The starting design was a nanobody that sat across several strands of its target, a protein listed as a protease from Pseudomonas, with CDR2 supplying much of the side-chain packing and CDR3 hydrogen bonding through its backbone. All structures and binding effects described here were computed, and none was measured in a laboratory.

Target sequence: MTPHTLSCKAALRLLATLTMFYGAMTMASSLRLADPSELVGHWQLQQAAQPGESCTLDLLQGSALGDGAECLSRWIGEAAVGWFPEPDGISITGREGSRVIFFSRQQEGLYEARLKSDGLIVLQRAAN

Starting nanobody: QVQLQESGGGLVQAGGSLRLSCTASGRTSSVNTIGWFRQAPGKDREFVAAILLIVGITDNAGSVKGRFTISRDNAKNTVYLQMNSLKPEDTAVYYCAARSQLIARDPSQYDYWGQGTQVTVSS

Modelled complex:
């Protein structure tokens, strides 16, 4: 019996981007809600399981996803259609508007999420 | 702005082990990935392993998978390469390199480089 679900309660209690498992070290990040215009632009996705495979992900105005939405959709096994900022990360939304994956902030311009398979993916603002 | 210092190289018999260290200083907050590359005489630099520091994702070249392990100590700004079951073909100068982006295998994508440490594996 693993205490995997216990870590979620601790994260909520601290209102911080805490690791869901012991292997990730994160500090509590700012809870300031980012303006969407700060996040619009080109980002890169990378999977822990196959770091040599990466995709671009474009965050567009109006909560839309551009290039890379199909790549992300294949990785998560659900349609990735839109996005919105949250105080501690970025939510990706599906066809019905519900969150399909959440990228928690690790530092400015660097986010991580877990797939249902327990694989890690990271999202980082593209250089320049 | 970022300085990298390798240590831990040396002479070892085949089958032996070495642990390399790479310590970063300067504006280390801009470094997200540290990688290890190696260059044998007359060959191009080749990718060995890399780690994305904050998240801990790692990537290893196929030729070293199962024998080499990359790890980090973020409090010391240090990345380690544990090299086990060393073979004469592992003989090379080993370099650590840093970049601000996700893991990449192409050495041209790394902005900062250490001076290198020699690893020699005798048969």

In sequential numbering along each chain, the binder's L52, I54, V55 and I57 covered a greasy patch formed by target A48, L110, L120 and V122. Binder S100, L102 and I103 made backbone hydrogen bonds to target Q124 or Q46, and N32 in CDR1 bonded to target Q107.

The first variant was L53P/I57L, and predicted affinity increased. Position 53 had no stable target contact before or after, while leucine at 57 kept target A48 and V122 and exchanged L120 for Q47. Proline may have stiffened CDR2, or leucine may have fitted better, but their effects could not be separated. Both were carried forward.

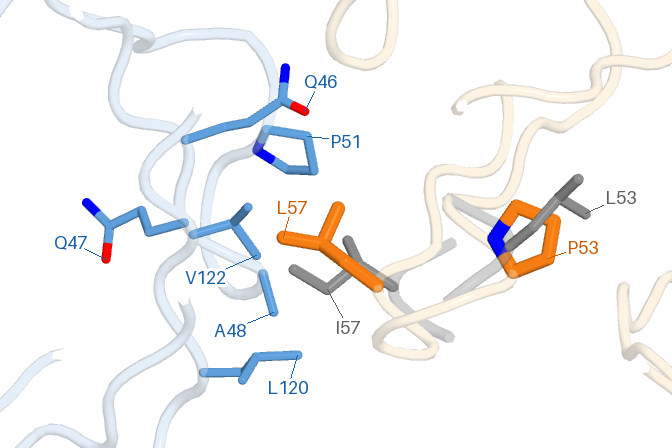
I57L and L53P near target Q47, A48 and V122, with old side chains gray, new ones orange and target residues blue. Only one of the repeated predictions is pictured each time, with dashes for its possible hydrogen bonds; the text counts only contacts that most of the models share.

D59K/Q101E ranked far worse than the best design so far. Binder D59 had rested against target P51, and Q101 against target A127, both loop residues. With one charge reversed and another added, the nanobody could no longer be placed reliably.

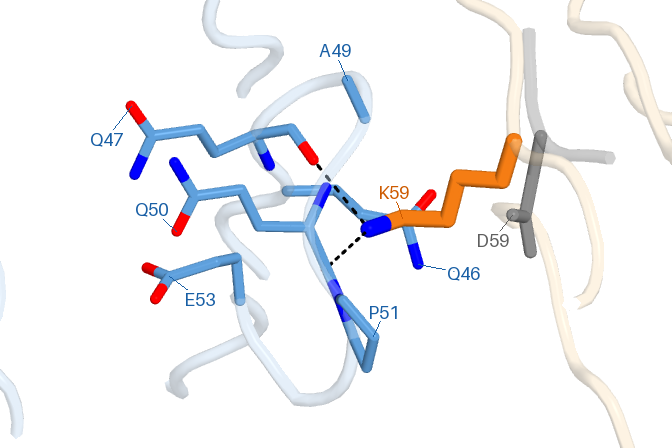
D59K beside target Q50, P51 and E53.

With V55I/L57A, computed binding went down sharply. Isoleucine at 55 added target E112 to its contacts, but alanine at 57 lost target Q47 and V122, keeping only A48. Shortening that side chain plausibly cost more than the new contacts repaid.

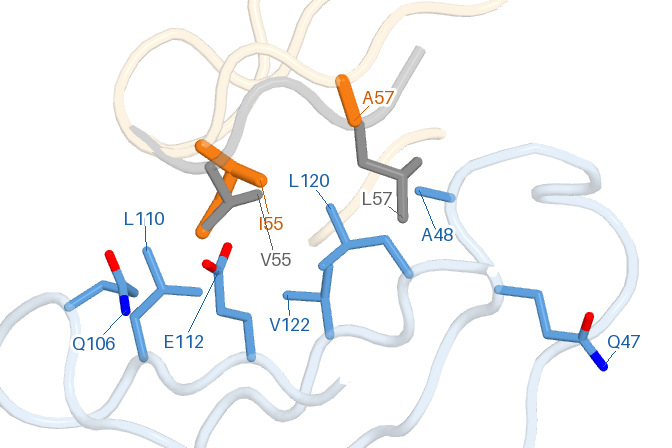
V55I and L57A with target A48, E112 and V122.

Next came I103V/Q109E in CDR3, which ranked higher. Valine preserved the backbone hydrogen bond to target Q46, position 109 still had no lasting target contact, and binder L57 slipped off target V122. The contacts did not explain the gain. This became the best design so far.

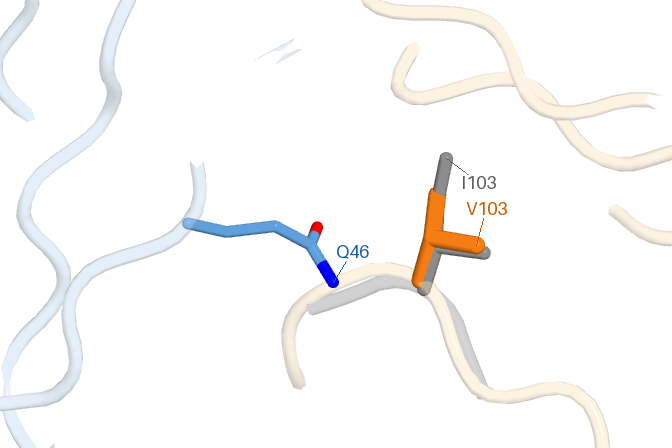
I103V next to target Q46.

The predicted effect of T58E/D59L was strongly negative. Binder T58 had only grazed target A48 and P51, and D59 had leaned on that proline. Moving the acid back one position and putting leucine in its place left no dependable model of the complex.

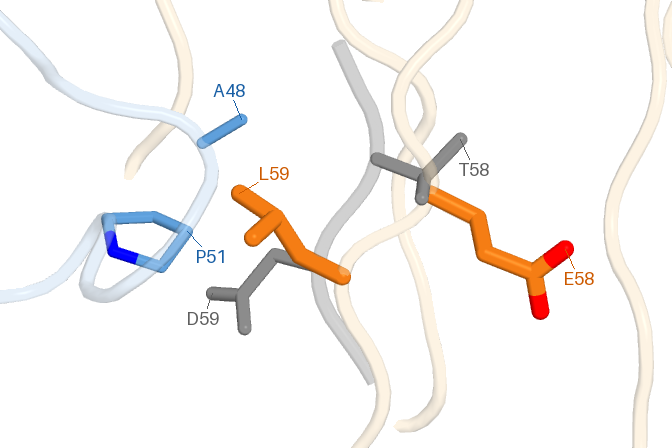
D59L and T58E laid onto the earlier pose, near target A48 and P51.

T58I/L102T ranked much lower. Binder L102 had lain among target Q44, Q46, V122 and Q124, and the variant's position was uncertain. Short, polar threonine probably could not cover the same surface, although the mutation at 58 may have contributed.

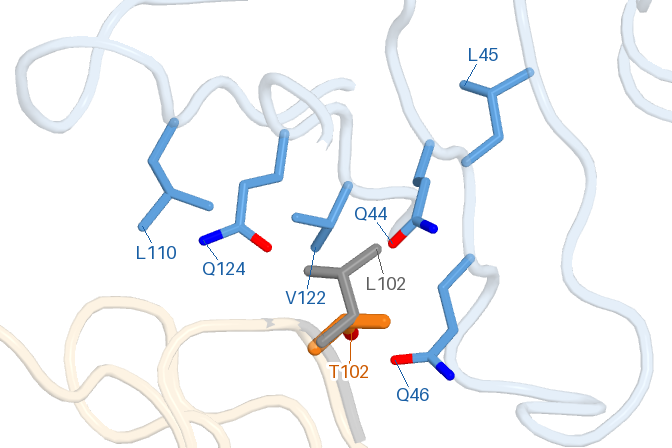
L102T overlaid on the earlier pose, among target Q44, Q46 and Q124.

For I54G/L57I, predicted affinity decreased steeply. Binder I54 had touched target Q107 and L110, and L57 target Q46, A48 and P51; afterwards no clear binding mode emerged. Since the starting design had accommodated isoleucine at 57, the likelier cause was glycine, which removes a side chain and loosens the backbone.

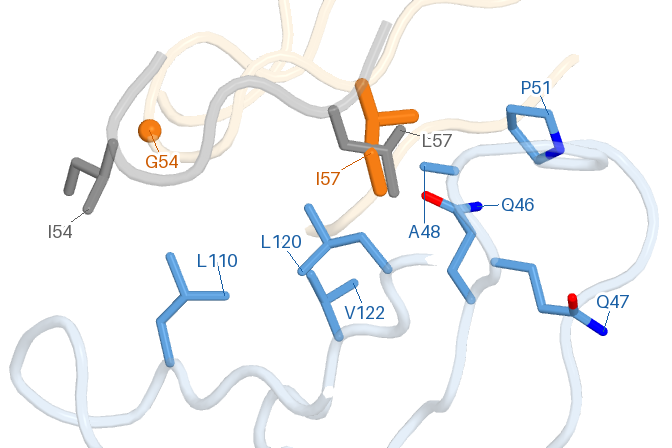
L57I and I54G with target A48, L110 and V122.

L52V/T58I left the ranking essentially unchanged. The shorter valine lost target V122, while binder L57 gained that residue and released target A48, perhaps compensating. Isoleucine at 58 merely brushed target P51. Neither mutation was kept.

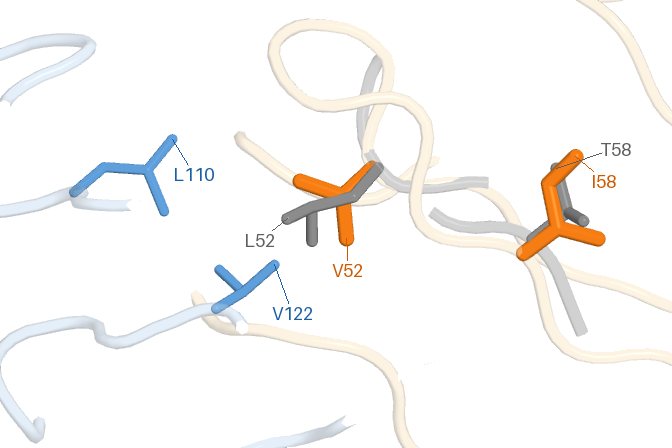
T58I and L52V, shown with target L110 and V122.

D59N/L102F sent computed binding far down. It removed the charge beside target P51 and put an aromatic ring where leucine had fitted among target Q44, Q46 and Q124. Crowding was one possible cause, but there was no trustworthy structure to confirm it.

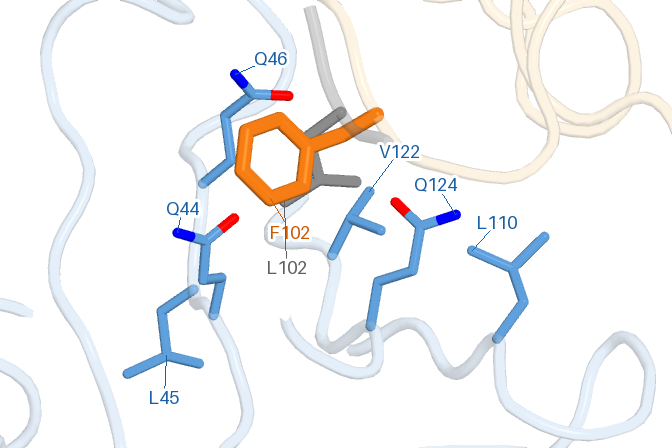
L102F among target Q44, Q46, V122 and Q124.

V55Q/V103Y ranked far worse. Binder V55 had contacted target Q106, E112 and V122, and V103 had bonded to target Q46 through its backbone. The variant found no convincing placement, perhaps because glutamine was too polar for the patch or tyrosine too bulky.

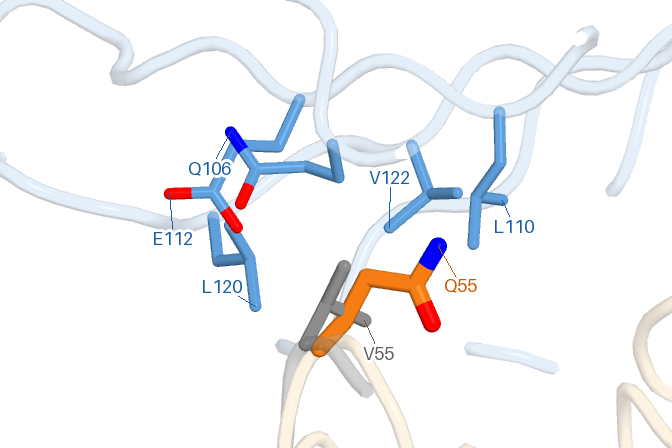
V55Q superimposed on the earlier pose, near target Q106, E112 and V122.

For L52M/I54V, the predicted effect was positive. Methionine held on to target V122, and valine kept target L110 while giving up Q107. Binder L57 regained target V122, and binder V55 left target E112. A flexible methionine and a smaller neighbor may together have let CDR2 settle onto the hydrophobic patch. Both joined the best design so far.

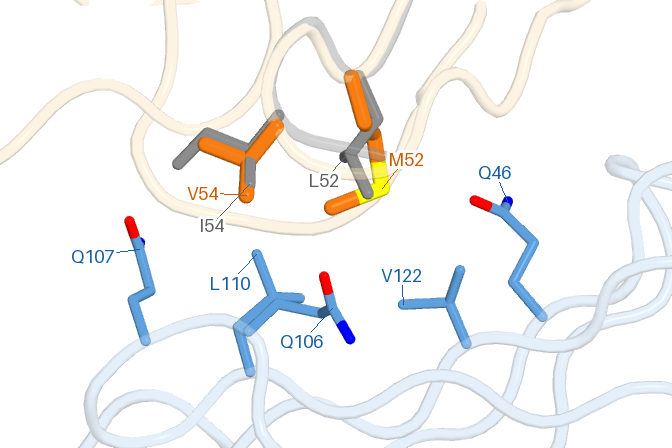
I54V and L52M against target Q107, L110 and V122.

Predicted affinity decreased greatly with L57F/L102F. Binder L57 had covered target Q46, Q47, A48 and V122, and L102 target Q44, L45, Q46 and Q124. With two rigid rings the complex could not be modelled with confidence, suggesting that at least one site lacked room.

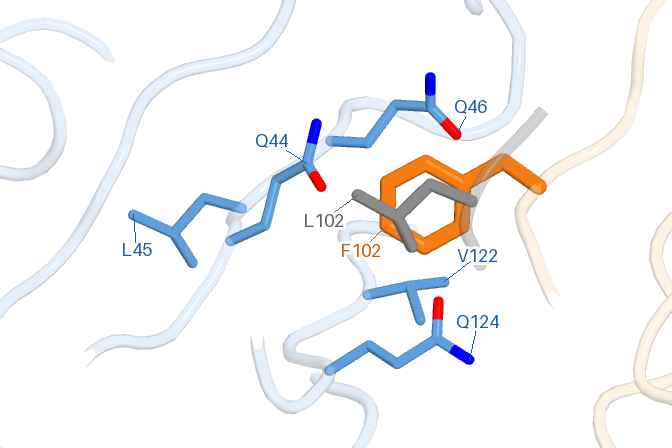
L102F beside target Q44, L45, Q46 and Q124.

V55T/D59E ranked much lower. Threonine introduced a hydroxyl where valine had met target Q106, L110 and V122, and glutamate lengthened the acid beside target P51. The resulting arrangement was uncertain, though burying an unpartnered hydroxyl could have been costly.

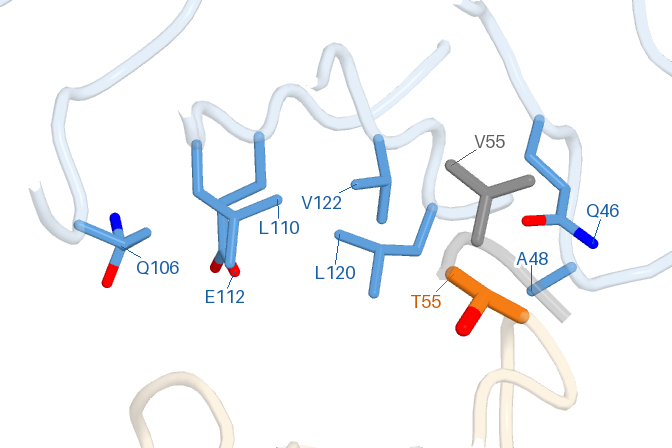
V55T facing target Q106, L110 and V122.

With D59H/V103L, computed binding went down a long way. Histidine still touched target P51, and leucine kept the backbone bond to target Q46 while also reaching P51. Binder L57 lost target Q46, but so small a rearrangement hardly explained so large a drop.

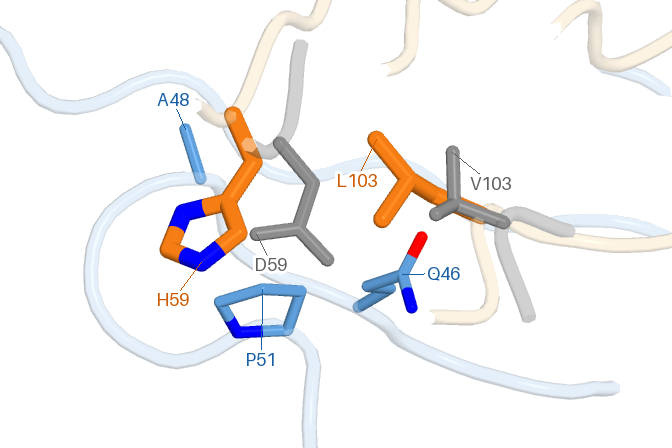
V103L and D59H around target Q46, A48 and P51.

S100D/Q101S had a large negative predicted effect. Aspartate retained the backbone bond to target Q124, while serine traded contact with target A127 for a hydrogen bond to Q44. That bond may not have repaid the lost packing or the cost of taking water away from a charge.

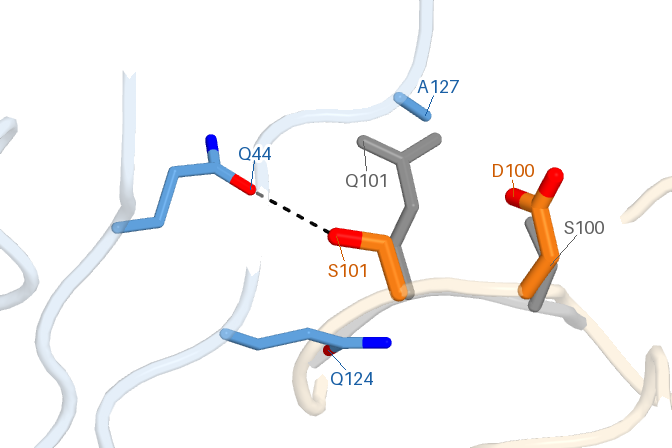
Q101S and S100D with target Q44, Q124 and A127.

V54A/L57S ranked far worse. It trimmed the binder side chains that had covered target L110 and the surface from Q46 to A48 and V122. No reliable complex was predicted, consistent with too little hydrophobic surface remaining on CDR2.

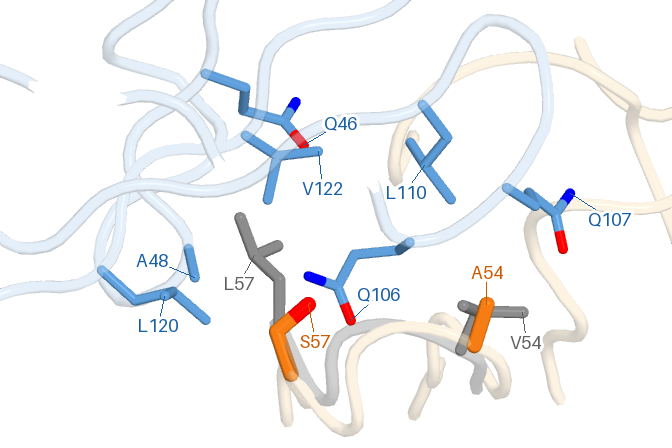
L57S and V54A over target A48, L110 and V122.

N32D/L57E decreased predicted affinity sharply. Binder N32 had hydrogen bonded to target Q107, and aspartate lacks its donor group. Glutamate brought a charge to where leucine had covered target A48 and V122. Either could explain why the variant had no well-defined placement.

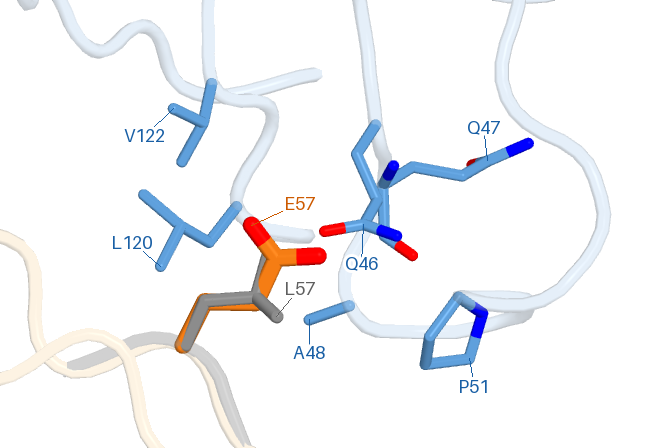
L57E laid onto the earlier pose, near target Q46, A48 and V122.

M52L/L57A ranked far lower. Leucine at 52 only skimmed target V122, alanine kept just target A48, and binder V55 lost target L110 and V122. The CDR2 side chains appeared to depend on one another for their packing.

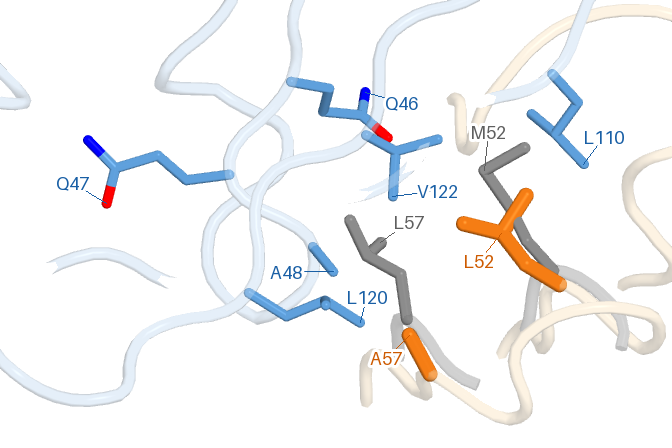
L57A and M52L with target A48, L110 and V122.

The best design overall therefore carried L52M/L53P/I54V/I57L/I103V/Q109E. It ranked far better than the start, and its interface was predicted with confidence.

Final nanobody: QVQLQESGGGLVQAGGSLRLSCTASGRTSSVNTIGWFRQAPGKDREFVAAIMPVVGLTDNAGSVKGRFTISRDNAKNTVYLQMNSLKPEDTAVYYCAARSQLVARDPSEYDYWGQGTQVTVSS

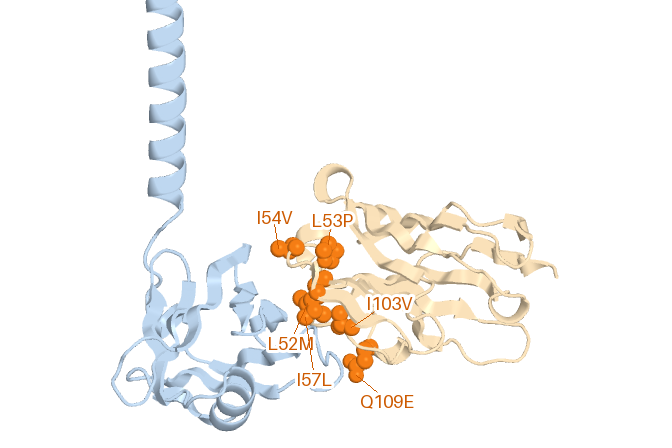
The final complex, with the target pale blue, the binder pale orange and the side chains that differ from the start as orange spheres.

The predictions favored medium-sized, nonpolar side chains over target A48, L110 and V122: methionine at binder position 52, valine at 54 and 55, and leucine at 57, with proline at 53 in the same loop. In CDR3 they favored L102 among the target's glutamines, with backbone hydrogen bonds from S100 and L102 to target Q124 and from a compact V103 to target Q46. Around these, the best design kept N32 on target Q107, D59 on target P51 and Q101 on target A127.

Because mutations came in pairs, the preference at any one position remained an inference. Still, every variant that replaced binder D59, L102 or the newly installed L57 ranked far worse. The predictions favored leaving those in place and avoiding very small residues at 54 and 57, polar ones at 55 and 57, and aromatic rings at 57, 102 and 103.